# Minibinder substitutions against a BTB domain-containing protein

The target is a BTB domain-containing protein from Herpotrichiellaceae.

Target sequence: MATIDIDPVGDLVIEIEDERLRISSKVLSLASPVFGAMLSSGFKEGSLQTVEDNPRIIPLPEDDLEAFKLICKIIHFQLDQIPQELKIDSLENLALVCDKYQCTVAMRHCAALWLQRISDTYLAAELNRQLLVAYLLDLPTAFSDISWRLMQAQAGPFETLPGLTDHPTVPCSLLGW

Starting binder sequence: MSEEEEKREKLIRYNWKAAKRAKKKKKAEGKIITAEDAGEVLIILLAKGYEKDVNLSDEDIDEIVDEV

Co-folded model of the target and the binder:
């Protein structure tokens, strides 16, 4: 099982799938209230072991590895190791993990940049996935824009509601309209 | 501002509120909100909004969320 040292002196190892991520528990706790609560309740007072030599291991078998890895890199300021572009399915996974662990504030700016590049490049594609991302990451301007684009895709210029008129041939994954 | 633009802005505000409530509902049920859930909320919201001339109450929004 490979170990990636995001913090080479980290006191915490996250185990996802077949990888281990060595990170700082303090950094993770500052970025994520969920981990802040989890890690403080699990601490053993009075440990004399060096945590660098015997890090705490936390398995997260149900979480997306690549999403969690990106979060860890960003909160540890390893920004030169993250991609400049991200596909919508990867960004959706990231947003879901950010929402699960309540680290949206730490991730908002990088994610907003990725979402904007997707919106600029793939004008109408996967709008429901873009909408979910904008909502989960608390990006109200992007949410407003994407909501408007979805409304236009549903009704065209003259229709606002699906019950009167729909566009059953519209290729949006949001719709059977 | 045209009547169409006013309806659009109202619907966007309702959609934000509905998405928030849908996420809370899914979390309370031990589920994860999906992109299809978010899109379905908007579809139902559009239908209900037209029915009520884009004058949705909090109770209307809760009904929309319950359908998802």
């Amino acid at each position: 099982m490979a170990t990636i040292d995001i913090d080479p002196v980290g006191d915490l190892v996250i185990e996802i799938e077949d990888e281990r991520l060595r990170i700082s528990s303090k950094v993770l706790s500052l970025a994520s209230p969920v981990f802040g609560a989890m890690l403080s309740s699990g601490f053993k007072e009075g440990s004399l072991q060096t945590v660098e030599d015997n890090p705490r291991i936390i398995p997260l078998p149900e979480d997306d590895l690549e999403a969690f890895k990106l979060i860890c890199k960003i909160i540890h300021f390893q920004l030169d190791q993250i991609p400049q572009e991200l596909k919508i399915d990867s960004l959706e996974n990231l947003a879901l993990v950010c929402d699960k662990y309540q680290c949206t504030v730490a991730m908002r700016h990088c994610a907003a940049l990725w979402l904007q590049r997707i919106s600029d490049t793939y004008l109408a594609a996967e709008l429901n996935r873009q909408l979910l991302v904008a909502y989960l990451l608390d990006l109200p301007t992007a949410f407003s824009d994407i909501s408007w684009r979805l409304m236009q895709a549903q009704a065209g210029p003259f229709e606002t509601l699906p019950g009167l008129t729909d566009h059953p041939t519209v290729p949006c994954s949001l719709l059977g309209w | 501002m045209s009547e169409e633009e006013e309806k659009r802005e109202k619907l966007i505000r309702y959609n934000w509120k509905a998405a928030k409530r849908a996420k809370k509902k899914k979390k309370a049920e031990g589920k994860i909100i999906t992109a299809e859930d978010a899109g379905e909320v908007l579809i139902i919201l559009l239908a209900k909004g037209y029915e009520k001339d884009v004058n949705l109450s909090d109770e209307d929004i809760d009904e929309i969320v319950d359908e998802v």

All structures and changes in binding described here are computational predictions, with nothing measured at the bench.

## I33M

Binder I33 lies in a loop and rests against target L132. In terms of predicted binding, I33M makes the binder far superior to the starting design, and this variant becomes the current lead.

M33 only grazes target L96 and L132. An unbranched, flexible side chain may settle more easily beside these leucines, but such light contacts do not explain so large a gain.

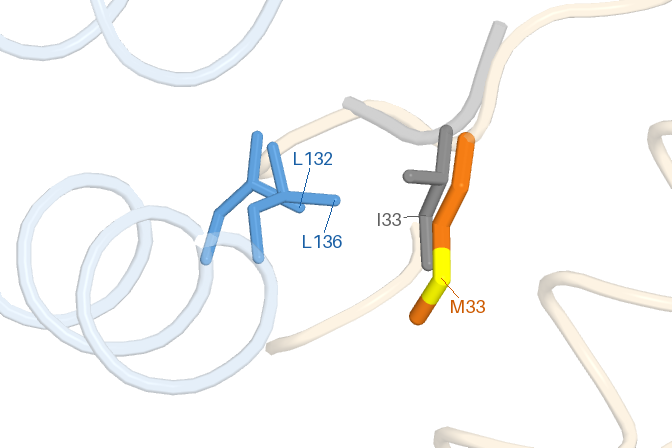
I33M near target L132 and L136, with the old side chain in gray, the new one in orange and target residues in blue. These views use one predicted model apiece and draw its polar contacts as dashes; the text goes by what most predictions agree on, which may be fewer bonds.

## E3Q

Consider E3Q, which removes a charge from a helix 1 residue that has no stable contact with the target. Relative to the current lead, predicted affinity is neither raised nor lowered, so E3 stays.

Q3 also finds no lasting partner, which probably explains why the charge matters little.

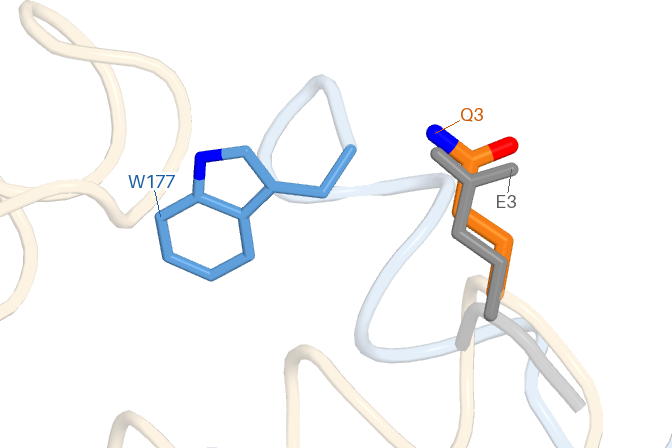
E3Q, shown with target W177.

## N15D

N15D alters a helix 1 asparagine that lies against target F143 and hydrogen-bonds to target S147. In silico, the variant's affinity declines relative to the current lead, and N15 is retained.

D15 keeps both interactions, but the binder shifts, and its Y50 trades target L174 for L161. Aspartate is nearly the same shape as asparagine, so the likely cost is shielding a negative charge from water beside an aromatic ring.

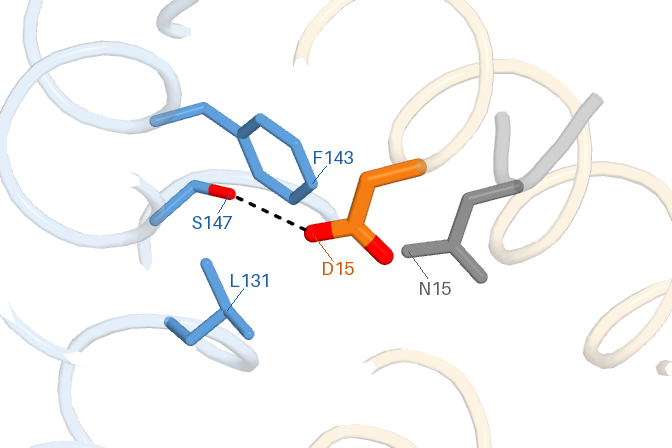
N15D among target L131, F143 and S147.

## A19D

Binder A19, in helix 1, sets its methyl group against target Y135. Swap in A19D and the design ends up a far weaker binder in the prediction. The substitution is dropped.

No reliable bound arrangement emerges, so there are no new contacts to inspect. A carboxylate probably suits this nonpolar contact poorly, giving up water without gaining a compensating partner.

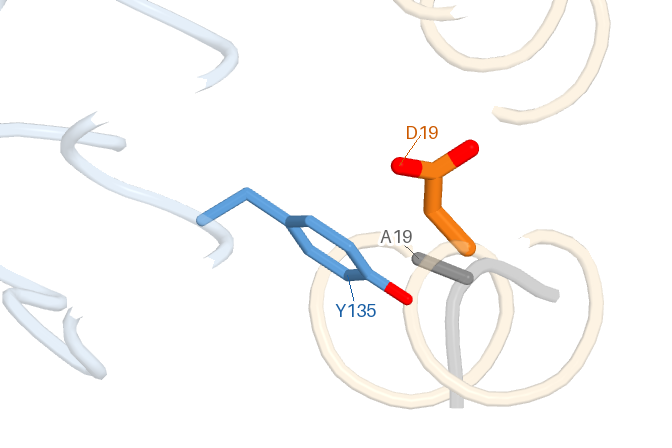
A19D, shown with target Y135.

## K23R

Binder K23, in helix 1, forms a salt bridge with target D99 and lies along target Y135 and L136. In terms of modelled binding, K23R makes the binder inferior to the current lead, which keeps its lysine.

R23 preserves the salt bridge and the Y135 contact but loses L136, while binder A47 gains target P168. Positive charge alone seems insufficient: the broad guanidinium group may fit less well than lysine's slender tip.

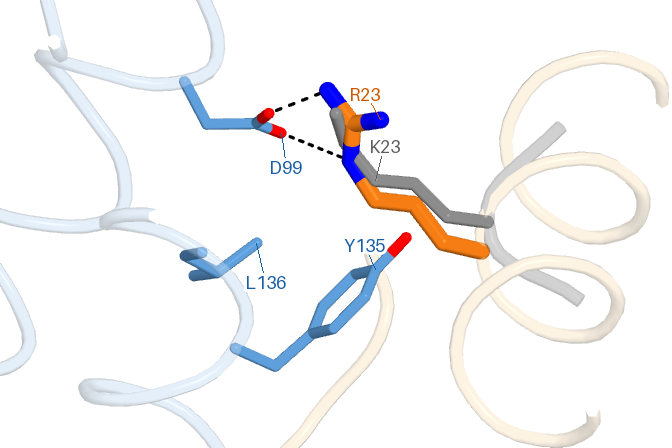
K23R beside target D99, Y135 and L136.

## L42R

Consider L42R, which replaces a helix 2 leucine nestled against target L150 and M151. Relative to the current lead, computed affinity is sharply lowered, and L42 stays.

The variant cannot be placed on the target with confidence. The likely cause is a long, charged side chain forced into a hydrophobic patch.

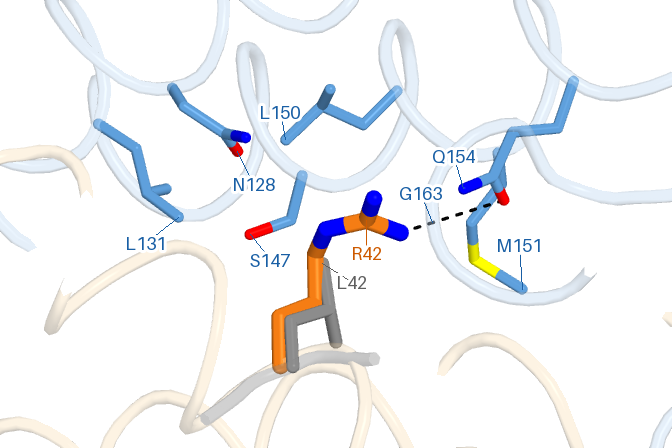
L42R with surrounding target residues, including L131, S147, L150 and M151.

## K20V

K20V shortens a helix 1 lysine that touches target Y135. In silico, the variant's affinity falls far below that of the current lead, and the substitution is discarded.

V20 still touches Y135, so the contacts leave the drop unexplained. Valine branches close to the backbone and is less favorable in helices than lysine, which may contribute, as may the lost charge.

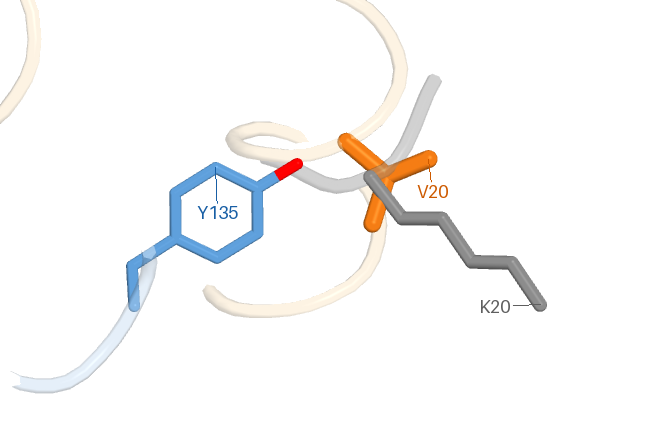
K20V next to target Y135.

## L11F

Binder L11, in helix 1, sits against target M151 and W177. Swap in L11F and the expected result is a much weaker binder, so the current lead keeps L11.

F11 reaches the same two residues, but binder L42 loses its contact with target M151. The rigid ring may crowd a spot where both binder helices share that methionine.

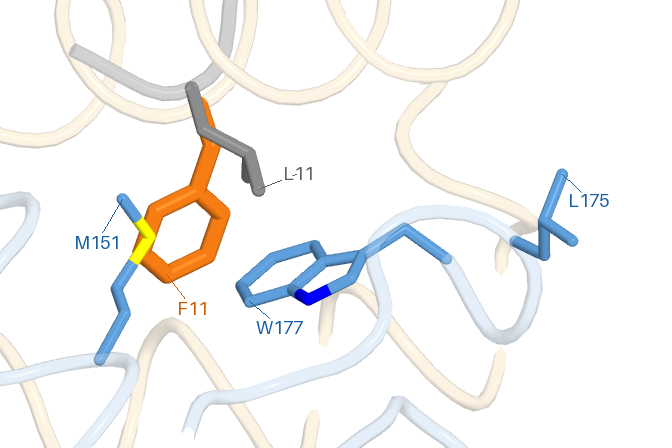
L11F near target M151, L175 and W177.

## K23Y

K23Y replaces the helix 1 lysine that pairs with target D99 and leans on target Y135 and L136. In terms of binding the target, it is predicted to make the binder far inferior to the current lead. K23 again stays.

Y23 touches all three residues, but a hydrogen bond to D99 replaces the salt bridge. The binder moves, separating its L46 from target Q154 and its Y50 from target L174. Together with K23R, this suggests that the site needs both a positive charge and a slim chain.

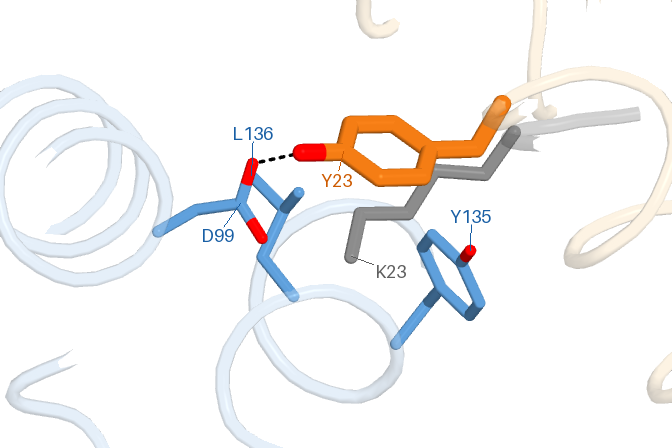
K23Y beside target D99, Y135 and L136.

## L42V

Consider L42V, a smaller hydrophobic replacement for the helix 2 leucine on target L150 and M151. Predicted affinity is greatly lowered relative to the current lead, and the variant is set aside.

V42 keeps both contacts, while binder W16 gains target L139 and binder A38 gains target L131. However, binder N15 loses its hydrogen bond to target S147, and binder L46 leaves target Q154. The interface may be rearranging around the shorter side chain. With L42R, this points to a need for leucine's reach as well as its hydrophobicity.

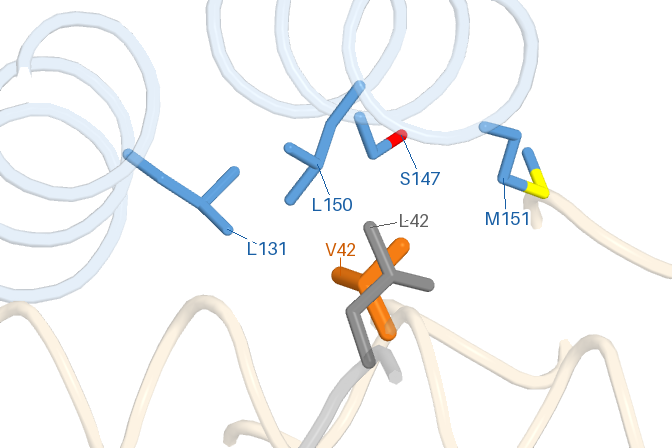
L42V among target L131, S147, L150 and M151.

## G39L

G39L adds a side chain in helix 2, where glycine only brushes target N128. In silico, affinity declines relative to the current lead, so G39 remains.

L39 contacts target N128, L150 and L164. These additions do not account for a decline, though leucine may be too bulky for the space between helix 2 and the target.

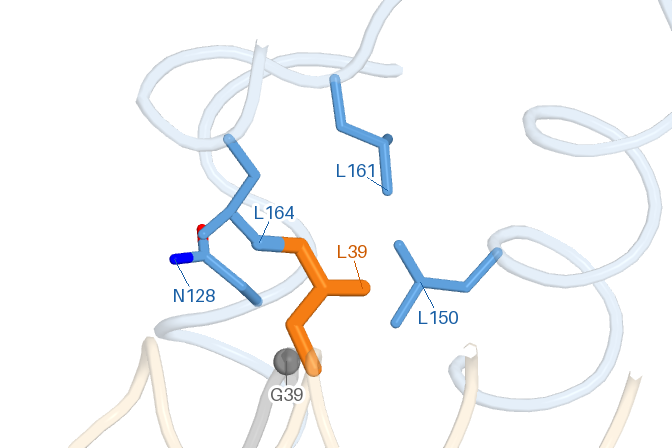
G39L near target N128, L150, L161 and L164.

## E4V

Binder E4, early in helix 1, touches target G176. Swap in E4V and the design is predicted to bind much like the current lead, which is left unchanged.

V4 makes only glancing contact with target W177. As with E3Q, a negative charge at this end of the helix appears to contribute little.

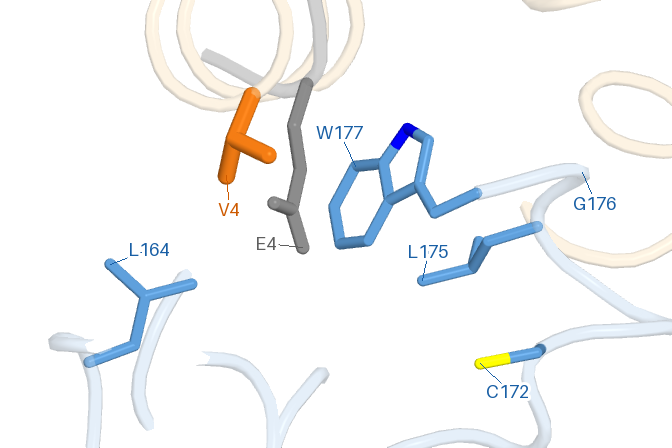
E4V with nearby target residues, including L175, G176 and W177.

## L46M

Binder L46, in helix 2, rests on target M151 and Q154. In terms of computed binding, L46M makes the binder superior to the current lead. The lead now carries I33M+L46M.

M46 keeps both partners and extends to target V170. Elsewhere, binder L42 gains target S147, and binder W16 loses target D138. The longer, more flexible methionine probably reaches additional hydrophobic surface without crowding its neighbors.

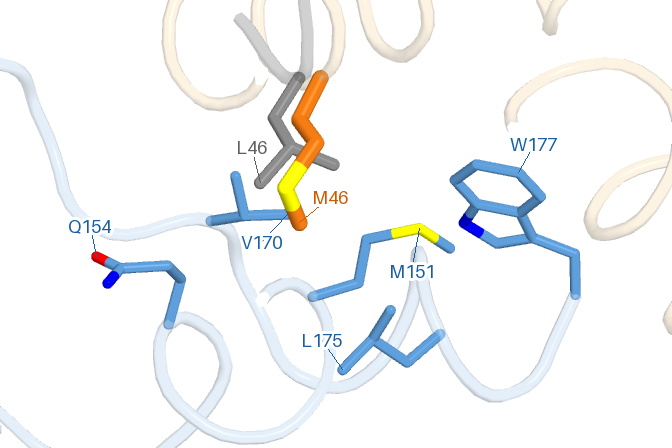
L46M with surrounding target residues, including M151, Q154 and V170.

## A19F

Consider A19F, which puts an aromatic ring on the helix 1 alanine facing target Y135. Relative to the current lead, modelled affinity is raised, and the lead becomes I33M+L46M+A19F.

F19 contacts target L131, Y135 and F143, and binder Y50 gains target P171. Binder K20 loses target Y135, while binder A35 and A38 lose target L132. Filling a hydrophobic, partly aromatic pocket apparently outweighs those losses, a reading that also fits the result for A19D.

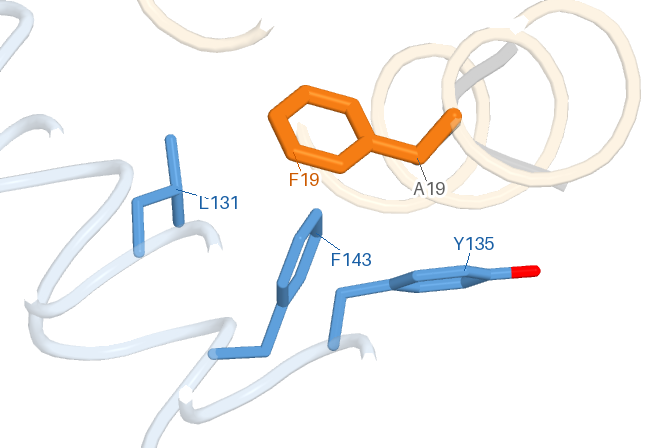
A19F among target L131, Y135 and F143.

## F19Y

F19Y adds a hydroxyl to the helix 1 ring that sits among target L131, Y135 and F143. In silico, the variant's affinity declines steeply relative to the current lead, so F19 is kept.

Y19 touches the same residues, but binder M33 loses target L132. The hydroxyl may be buried without a partner or may push the nearby binder loop aside. All the variants at this position are consistent with a pocket that accepts nonpolar bulk and penalizes polar groups.

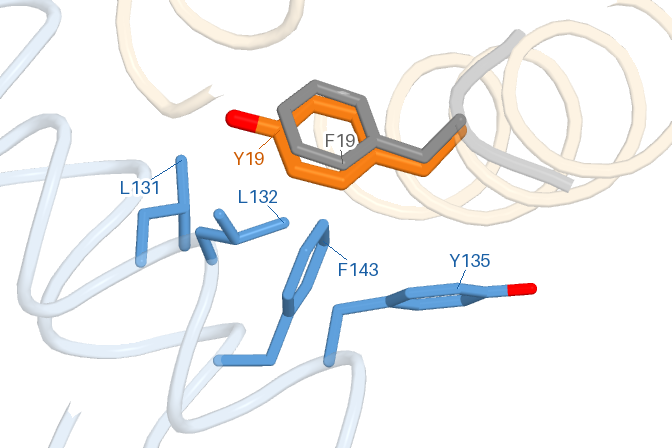
F19Y among target L131, L132, Y135 and F143.

## I33M+L46M+A19F

The best design overall carries I33M+L46M+A19F. It is predicted to bind far better than the starting design, and its interface is modelled with confidence.

Final binder sequence: MSEEEEKREKLIRYNWKAFKRAKKKKKAEGKIMTAEDAGEVLIILMAKGYEKDVNLSDEDIDEIVDEV

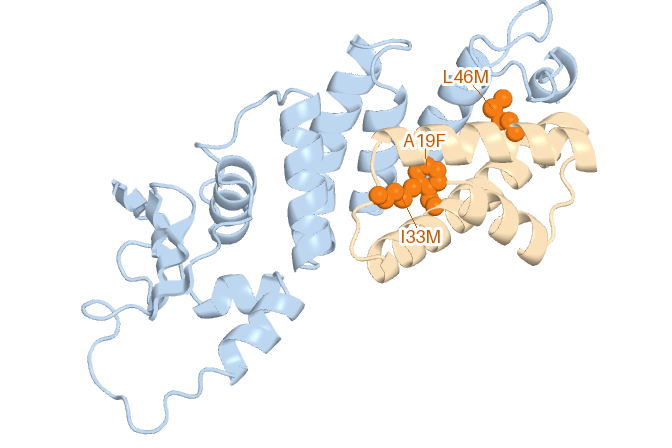
The whole complex, with the target in pale blue, the binder in pale orange and the I33M+L46M+A19F side chains as orange spheres.

## What the predictions favor against this target

The predictions favor closely fitted hydrophobic side chains on both binder helices: F19 against target L131, Y135 and F143, L11 and L42 around target M151, and M46 reaching target V170 and L175. Methionine is also favored at binder loop position 33, for less clear reasons. Binder W16 and Y50 add aromatic contacts, though neither is tested by substitution.

For polar contacts, the predictions prefer a neutral amide at binder position 15, facing target S147, and lysine at position 23, facing target D99. They also favor keeping binder K20 over valine and G39 over leucine, while positions 3 and 4 tolerate the substitutions tried.

The binder changes they disfavor are negative charge at 15 or 19, a ring hydroxyl at 19, arginine or valine at 42, and the bulkier replacements tried at 11 and 23. Neither a chemically conservative substitution nor an extra contact guarantees better predicted binding, since size, shape and polarity all appear to need matching to the site.